# Side-chain replacements in a minibinder against a Cyanovirin-N domain-containing protein

The starting design was a 93-residue minibinder, modelled with four strands lying against a Cyanovirin-N domain-containing protein from Arthrodermataceae.

Target sequence: MQFFTTLLLLVPFVLAAPGDDLGTRHTDFRCSSSSTLHLIEGECTTPTGALSINFLKDTVCDLHLTSDCSDSPDHRTLLKGCRNLMPGDEKYMALKCAAKA

Starting binder sequence: QQDETTVKFSDGDYDITVTVTADEYEDKNGKTKYFWGAEVTQKPKNSDKPVTTTIQGILSEPVTEKGITVTVKYPDADSGEEKTITVTIKPNQ

In silico complex, binder last:
């Protein structure tokens, strides 16, 4: 029984992922380059010079002028698929996103 | 899929590709905002090393079958002098 108990404890730790993969950030328009810069639900994430984001699902994002998401954000709802950032979006230092309910 | 239009032409020793993409988002008040972005690639005919410029702008209305014409301004790859092309964006089919 101890082995099964230890395995059960490990399974909850392995399954306790903090949030969903919401997509990838890209430094070109139209998500043309490959990217490993993921957006994770609930994470305060730096845009890293992104010009487009490929969303895996409909997403709501808070865009922040601080890098630690400590300010009052601008709010956007973004549809699944590749979305280009708009002019002036270079001012944002971080984004924090969640899947749209 | 984003609405996009690509225009290709020759300009001297360069092959020019202009791709314009229209997009949108919904703000905190549920209001839809519209904008466009363009990539201009100036590729020398005797080289595979292009110069790429990215330009963006605001749209006051969504793209419809009537099309929206945007003015794309980019610096010439050789001289740096501003060049202009107009592109009409229509919905994807």
């Amino acid at each position: 029984m101890q082995f099964f108990t230890t395995l059960l404890l490990l399974v909850p730790f392995v399954l306790a992922a903090p949030g969903d993969d919401l997509g990838t950030r890209h430094t070109d328009f139209r998500c043309s380059s490959s990217s490993t810069l993921h957006l994770i639900e609930g994470e305060c994430t730096t845009p890293t010079g992104a010009l487009s984001i490929n969303f895996l699902k409909d997403t709501v994002c808070d865009l922040h002028l601080t890098s630690d998401c400590s300010d009052s954000p601008d709010h956007r709802t973004l549809l699944k698929g590749c979305r280009n950032l708009m002019p002036g979006d270079e001012k944002y230092m971080a984004l924090k996103c969640a899947a749209k309910a | 899929q984003q609405d996009e239009t690509t225009v290709k032409f020759s300009d001297g020793d360069y092959d020019i590709t202009v791709t314009v993409t229209a997009d949108e988002y919904e703000d905190k008040n549920g209001k839809t905002k519209y904008f466009w972005g363009a990539e201009v690639t100036q590729k020398p005919k005797n080289s595979d090393k292009p110069v790429t410029t990215t330009i963006q702008g605001i749209l006051s209305e969504p793209v419809t079958e009537k099309g929206i014409t945007v003015t794309v301004k980019y610096p010439d790859a050789d001289s740096g002098e501003e060049k202009t092309i107009t592109v009409t964006i229509k919905p994807n089919q």

Binder Glu26 and Lys28 formed backbone-to-backbone hydrogen bonds with target Thr77 and His75, while binder Tyr25 rested against target Arg76, Leu78 and Met86. Binder Phe35, Gln56 and Ile58 covered the target stretch from Asn84 to Pro87, and binder Glu39, Thr54 and Gln56 gathered around target Phe29. Salt bridges joined binder Asp23 to target Arg83, and binder Glu4 and Glu39 to target Arg30.

All structures and binding outcomes here were computational estimates, and none was measured. Each mutant carried replacements in the binder and was compared with the baseline, the best design up to that point.

## Asp23Met and Ile58Trp

With Asp23Met and Ile58Trp, the modelled interaction became much weaker. Binder Asp23, on strand 2, had paired with target Arg83 and hydrogen-bonded to the backbone of target Asn84, while Ile58, on strand 4, had leaned on target Pro87. The mutant could not be placed reliably. Lost polar contacts or tryptophan's bulk could have been responsible.

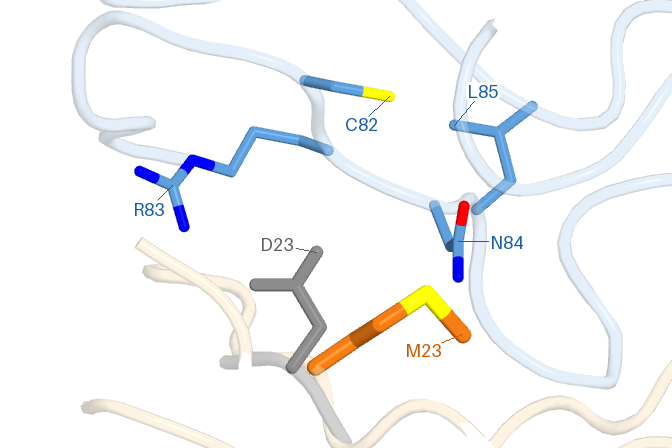
Asp23Met, laid onto the baseline pose near target Cys82, Arg83, Asn84 and Leu85, with the old side chain gray, the new one orange and target residues blue. Here and below, any dashes link polar atoms that lie close in one sampled model; the text counts only contacts that most of the models share.

## Lys28Ser and Ala38Leu

The modelled interface deteriorated with Lys28Ser and Ala38Leu. Binder Lys28, in a loop, had lain against target His75 besides bonding to its backbone, and Ala38, on strand 3, had only grazed target Phe29. No dependable pose emerged, so the effects of shortening one side chain and enlarging the other remained unresolved.

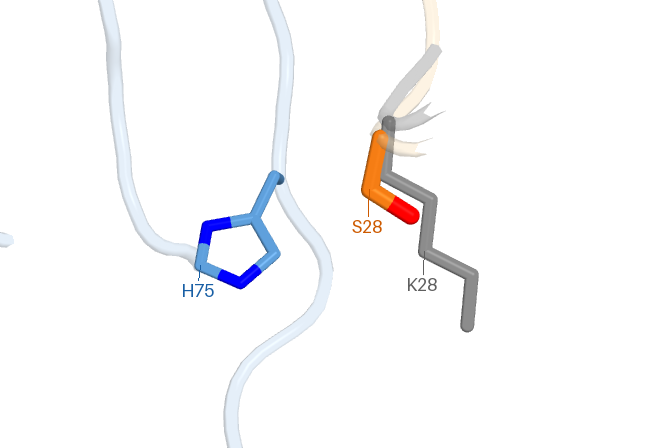
Lys28Ser beside target His75.

## Gly37Ser

Gly37Ser strengthened the modelled interaction. Glycine, on binder strand 3, had scarcely reached target Phe29. Serine packed against that ring and hydrogen-bonded to target Asn84, which also gained a bond from binder Gln2. A small polar side chain apparently filled unused space and found a partner there. This mutant became the baseline.

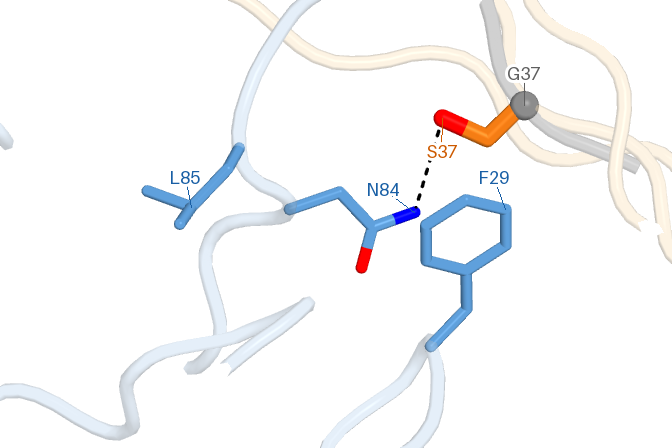
Gly37Ser with target Phe29, Asn84 and Leu85.

## Glu26Arg

Glu26Arg left the modelled interface essentially unchanged and was not kept. On binder strand 2, both residues lay against target Thr77 and made the same backbone hydrogen bond to it. That bond needs no particular side-chain charge, which probably explained why the reversal was tolerated.

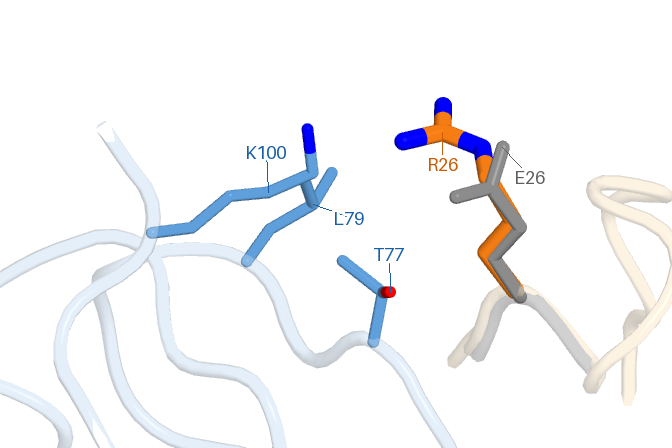
Glu26Arg near target Thr77, Leu79 and Lys100.

## Phe35Val and Glu39Asn

Together, Phe35Val and Glu39Asn greatly weakened the modelled interaction. On binder strand 3, Phe35 had spanned target Asn84 through Pro87, and Glu39 had engaged target Phe29 and Arg30. The mutant's placement was uncertain. Valine offers less surface and asparagine has no charge, so either replacement could have been costly.

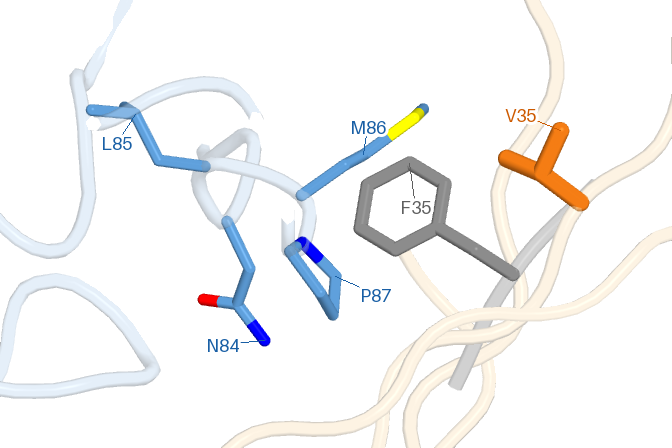
Phe35Val with target Asn84, Leu85, Met86 and Pro87.

## Asp27Ile

After Asp27Ile, the modelled interaction was about as strong as before. This residue on binder strand 2 only brushed target His75, and isoleucine added just a faint touch on target Met86. Contacts shifted around binder Gln2, Asp23 and Tyr25 without net benefit, and the baseline stood.

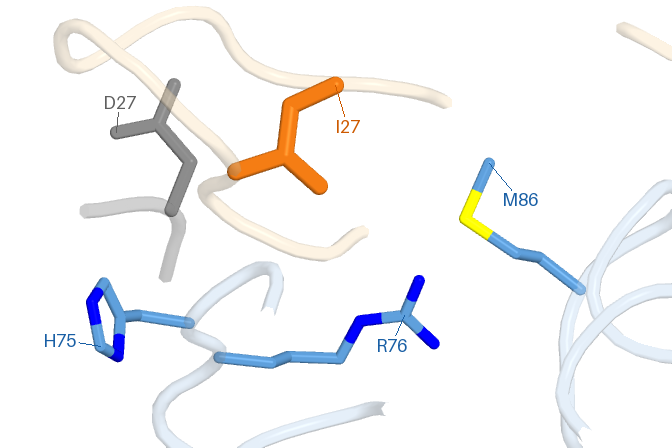
Asp27Ile near target His75, Arg76 and Met86.

## Asp23Lys

Asp23Lys made the modelled interface deteriorate sharply. The binder's aspartate had formed a salt bridge with target Arg83, whereas lysine brought a like charge to that site. Repulsion was a plausible cause, although there was no trustworthy pose to confirm it.

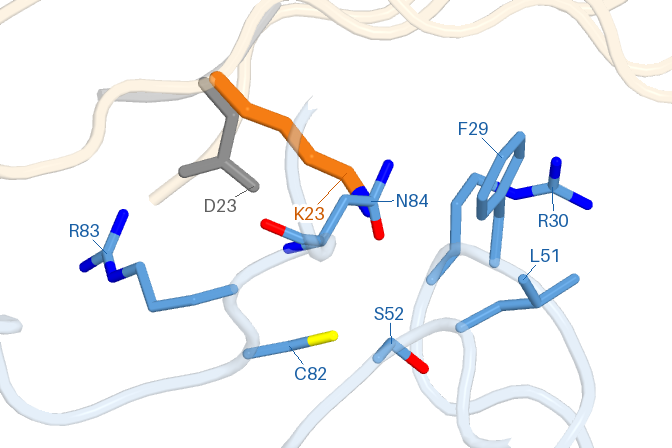
Asp23Lys, laid onto the baseline pose, with target residues including Arg30, Cys82, Arg83 and Asn84.

## Glu24Met

Glu24Met made no appreciable difference to the modelled interaction and was set aside. Both side chains, on binder strand 2, hardly reached target Leu79 and Arg83, so the added hydrophobic surface presumably had little to pack against.

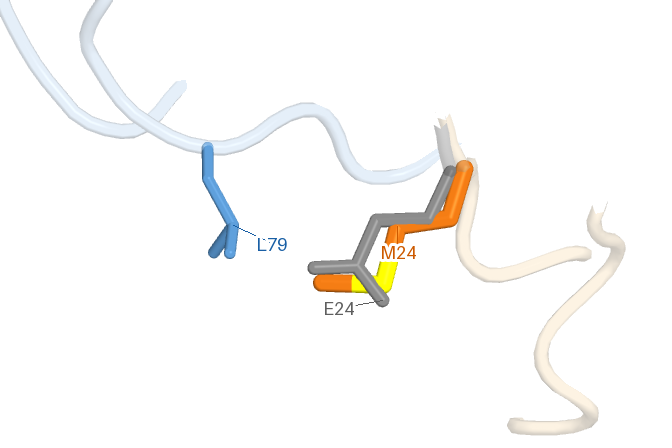
Glu24Met beside target Leu79.

## Ser37Asn

A much weaker modelled interaction followed Ser37Asn. The binder's asparagine touched target Asn84 but lost serine's hydrogen bond to it and the packing against target Phe29. Binder Phe35 also let go of target Pro87, and binder Gln2 of target Cys82 and Asn84. The site seemed too tight for the larger polar group.

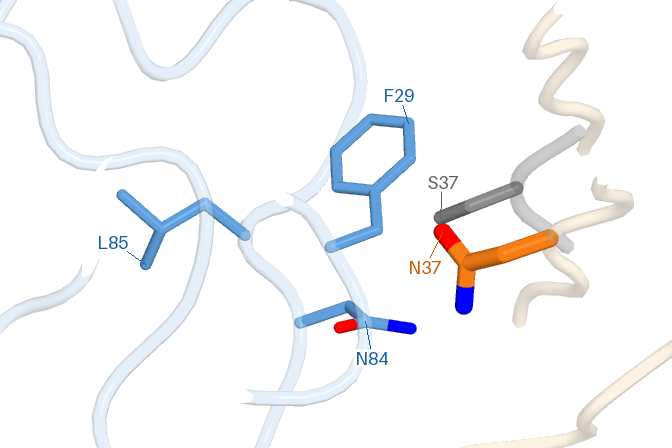
Ser37Asn with target Phe29, Asn84 and Leu85.

## Thr64Ser

The modelled interface held steady with Thr64Ser, which was not carried forward. Neither residue in this binder loop made lasting contact with the target. Binder Ile58 lost its packing against target Pro87 at no evident cost.

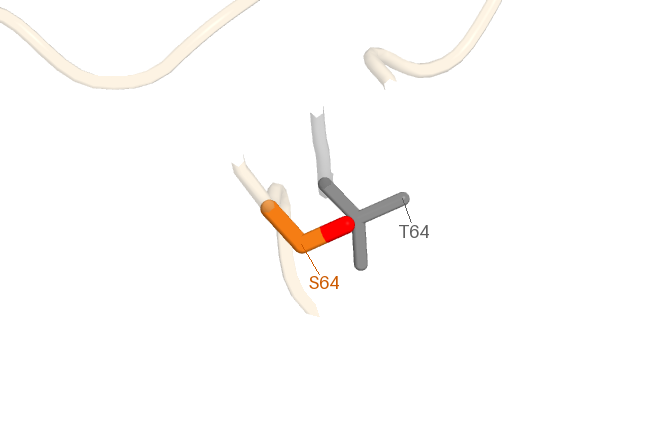
Thr64Ser, with no target residue close enough to be drawn.

## Gln56Arg

Gln56Arg weakened the modelled interaction severely. Glutamine, on binder strand 4, had contacted target Phe29, Met86 and Pro87 and hydrogen-bonded to the backbone of target Leu85. Arginine kept these, adding a bond to the backbone of target Met86 and a salt bridge to target Glu90. The contacts did not explain the result, though partly burying a large charged group may have outweighed the gains.

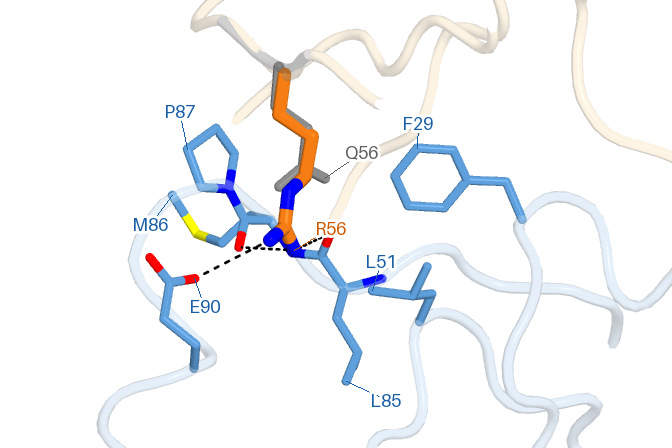
Gln56Arg among target Phe29, Leu51, Leu85, Met86, Pro87 and Glu90.

## Tyr25Asn and Gln56Phe

Combining Tyr25Asn with Gln56Phe caused a large deterioration in the modelled interface. In the baseline, Tyr25 on binder strand 2 lay against target Arg76 and Met86, and binder Gln56 bonded to the backbone of target Leu85. The mutant exchanged a ring for an amide at one site and did the reverse at the other. It gave no reliable pose, and this pair alone could not show which mattered.

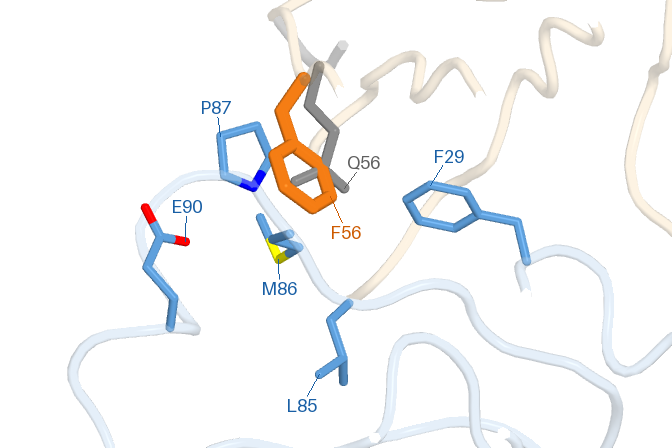
Gln56Phe with target Phe29, Leu85, Met86, Pro87 and Glu90.

## Glu39Trp

With Glu39Trp, the modelled interaction became far weaker. The binder's glutamate had packed against target Phe29, bonded to its backbone and paired with target Arg30. Tryptophan rested on target Asp28 instead, and binder Gln2 lost its contacts too. A large ring apparently could not substitute for a well-placed carboxylate.

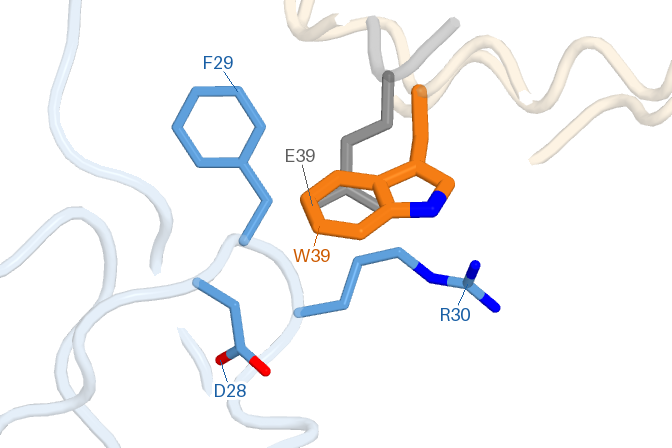
Glu39Trp beside target Asp28, Phe29 and Arg30.

## Gln2Pro and Tyr25Asn

The modelled interface improved with Gln2Pro and Tyr25Asn, and both entered the baseline. Proline, in the binder's N-terminal loop, gave up glutamine's contacts with target Cys82 and Asn84. Binder Asn25 left target Arg76, stayed against target Met86 and hydrogen-bonded to the backbone of target Asn84. Binder Asp23 lost its salt bridge and rearranged against target Asn84, while binder Glu26 gained a backbone hydrogen bond to target Arg76.

Neither replacement could be credited alone. Still, the tolerance of Asn25 here suggested that Gln56Phe had been the larger problem in the earlier pair.

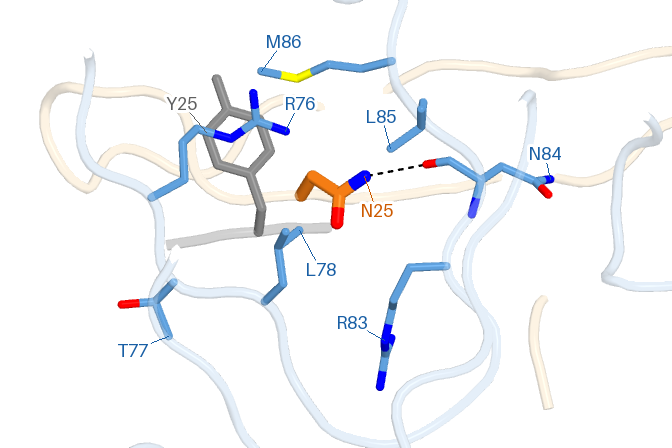
Tyr25Asn with target residues including Arg76, Leu78, Asn84 and Met86.

## Glu4Trp and Asp23Gln

Glu4Trp with Asp23Gln left the modelled interaction about level, and neither was kept. Tryptophan, on binder strand 1, forfeited the salt bridge to target Arg30. Binder Gln23 bonded to the backbones of target Cys82 and Asn84, where aspartate had engaged only the latter. Nearby contacts also shifted, so losses and gains may have cancelled.

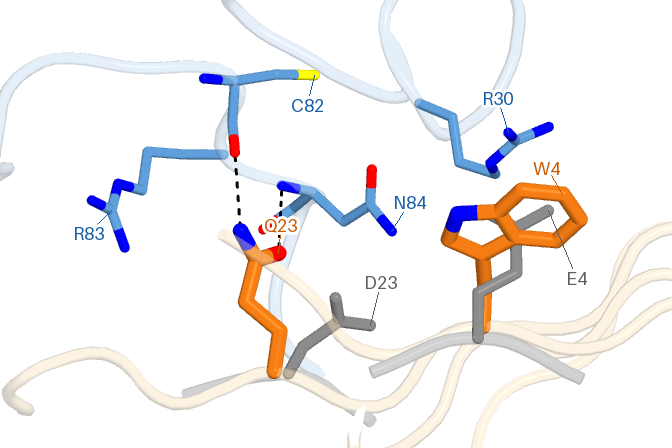
Asp23Gln and Glu4Trp with target Arg30, Cys82, Arg83 and Asn84.

## Asn25Phe

Asn25Phe produced a stronger modelled interaction and joined the baseline. The binder's ring gave up the hydrogen bond to target Asn84 but lay across target Arg76, Leu78 and Met86, whose nonpolar portions probably suited it. Binder Asp23 regained its salt bridge with target Arg83, which binder Pro2 now touched, while binder Thr21 lost contact with target Arg30 and Asn84.

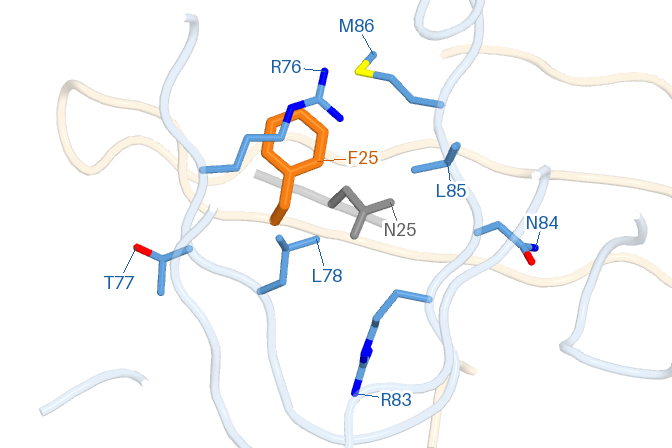
Asn25Phe with target residues including Arg76, Leu78, Arg83 and Met86.

## Phe25Tyr

The modelled interface deteriorated greatly with Phe25Tyr, so phenylalanine stayed. Tyrosine kept target Arg76 and Met86 but lost target Leu78, although binder Glu26 and Lys28 gained packing against target Thr77 and His75. The hydroxyl may have been unfavorable beside this nonpolar patch. However, tyrosine had reached target Leu78 in the starting design, so the contacts did not fully explain the size of the drop.

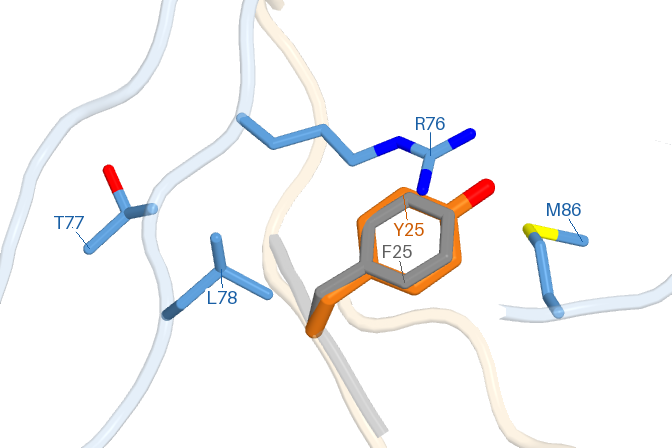
Phe25Tyr with target Arg76, Thr77, Leu78 and Met86.

## The design with Gln2Pro, Tyr25Phe and Gly37Ser

The best design differed from the start by Gln2Pro, Tyr25Phe and Gly37Ser. Its modelled interaction was far stronger, and its interface was predicted with confidence.

Final binder sequence: QPDETTVKFSDGDYDITVTVTADEFEDKNGKTKYFWSAEVTQKPKNSDKPVTTTIQGILSEPVTEKGITVTVKYPDADSGEEKTITVTIKPNQ

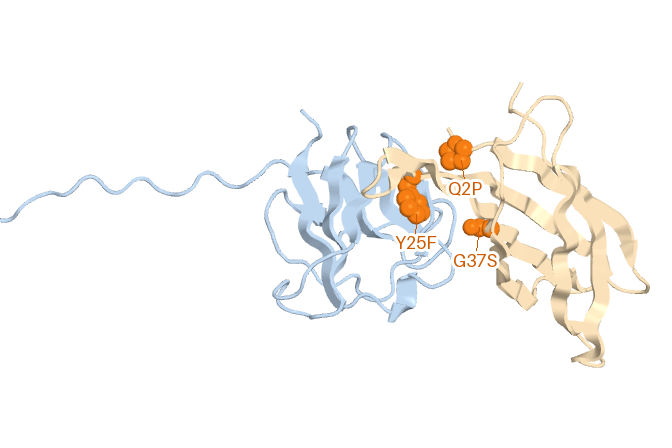
The whole final complex, with the target pale blue, the binder pale orange and side chains that differ from the start as orange spheres.

## What this target wanted from a binder

The predictions favored a binder that paired its backbone with target His75 and Thr77 and set phenylalanine at position 25 against target Arg76, Leu78 and Met86. Around target Phe29, they favored a small serine at binder position 37, a glutamate at 39 that also reached target Arg30, and a neutral glutamine at 56. Binder Phe35 covered target Asn84 through Pro87, though its contribution, like that of binder Pro2, was never isolated. Binder position 23 suited aspartate, with glutamine tolerated in a paired replacement, suggesting that hydrogen bonding to the target could suffice without a salt bridge.

The predictions disfavored positive side chains at binder positions 23 and 56, asparagine at 37, tryptophan at 39 and tyrosine in place of Phe25. The replacements tried at binder positions 24, 26, 27 and 64 changed little. Overall, predicted binding appeared to depend more on matching size and polarity at the central sites than on accumulating contacts.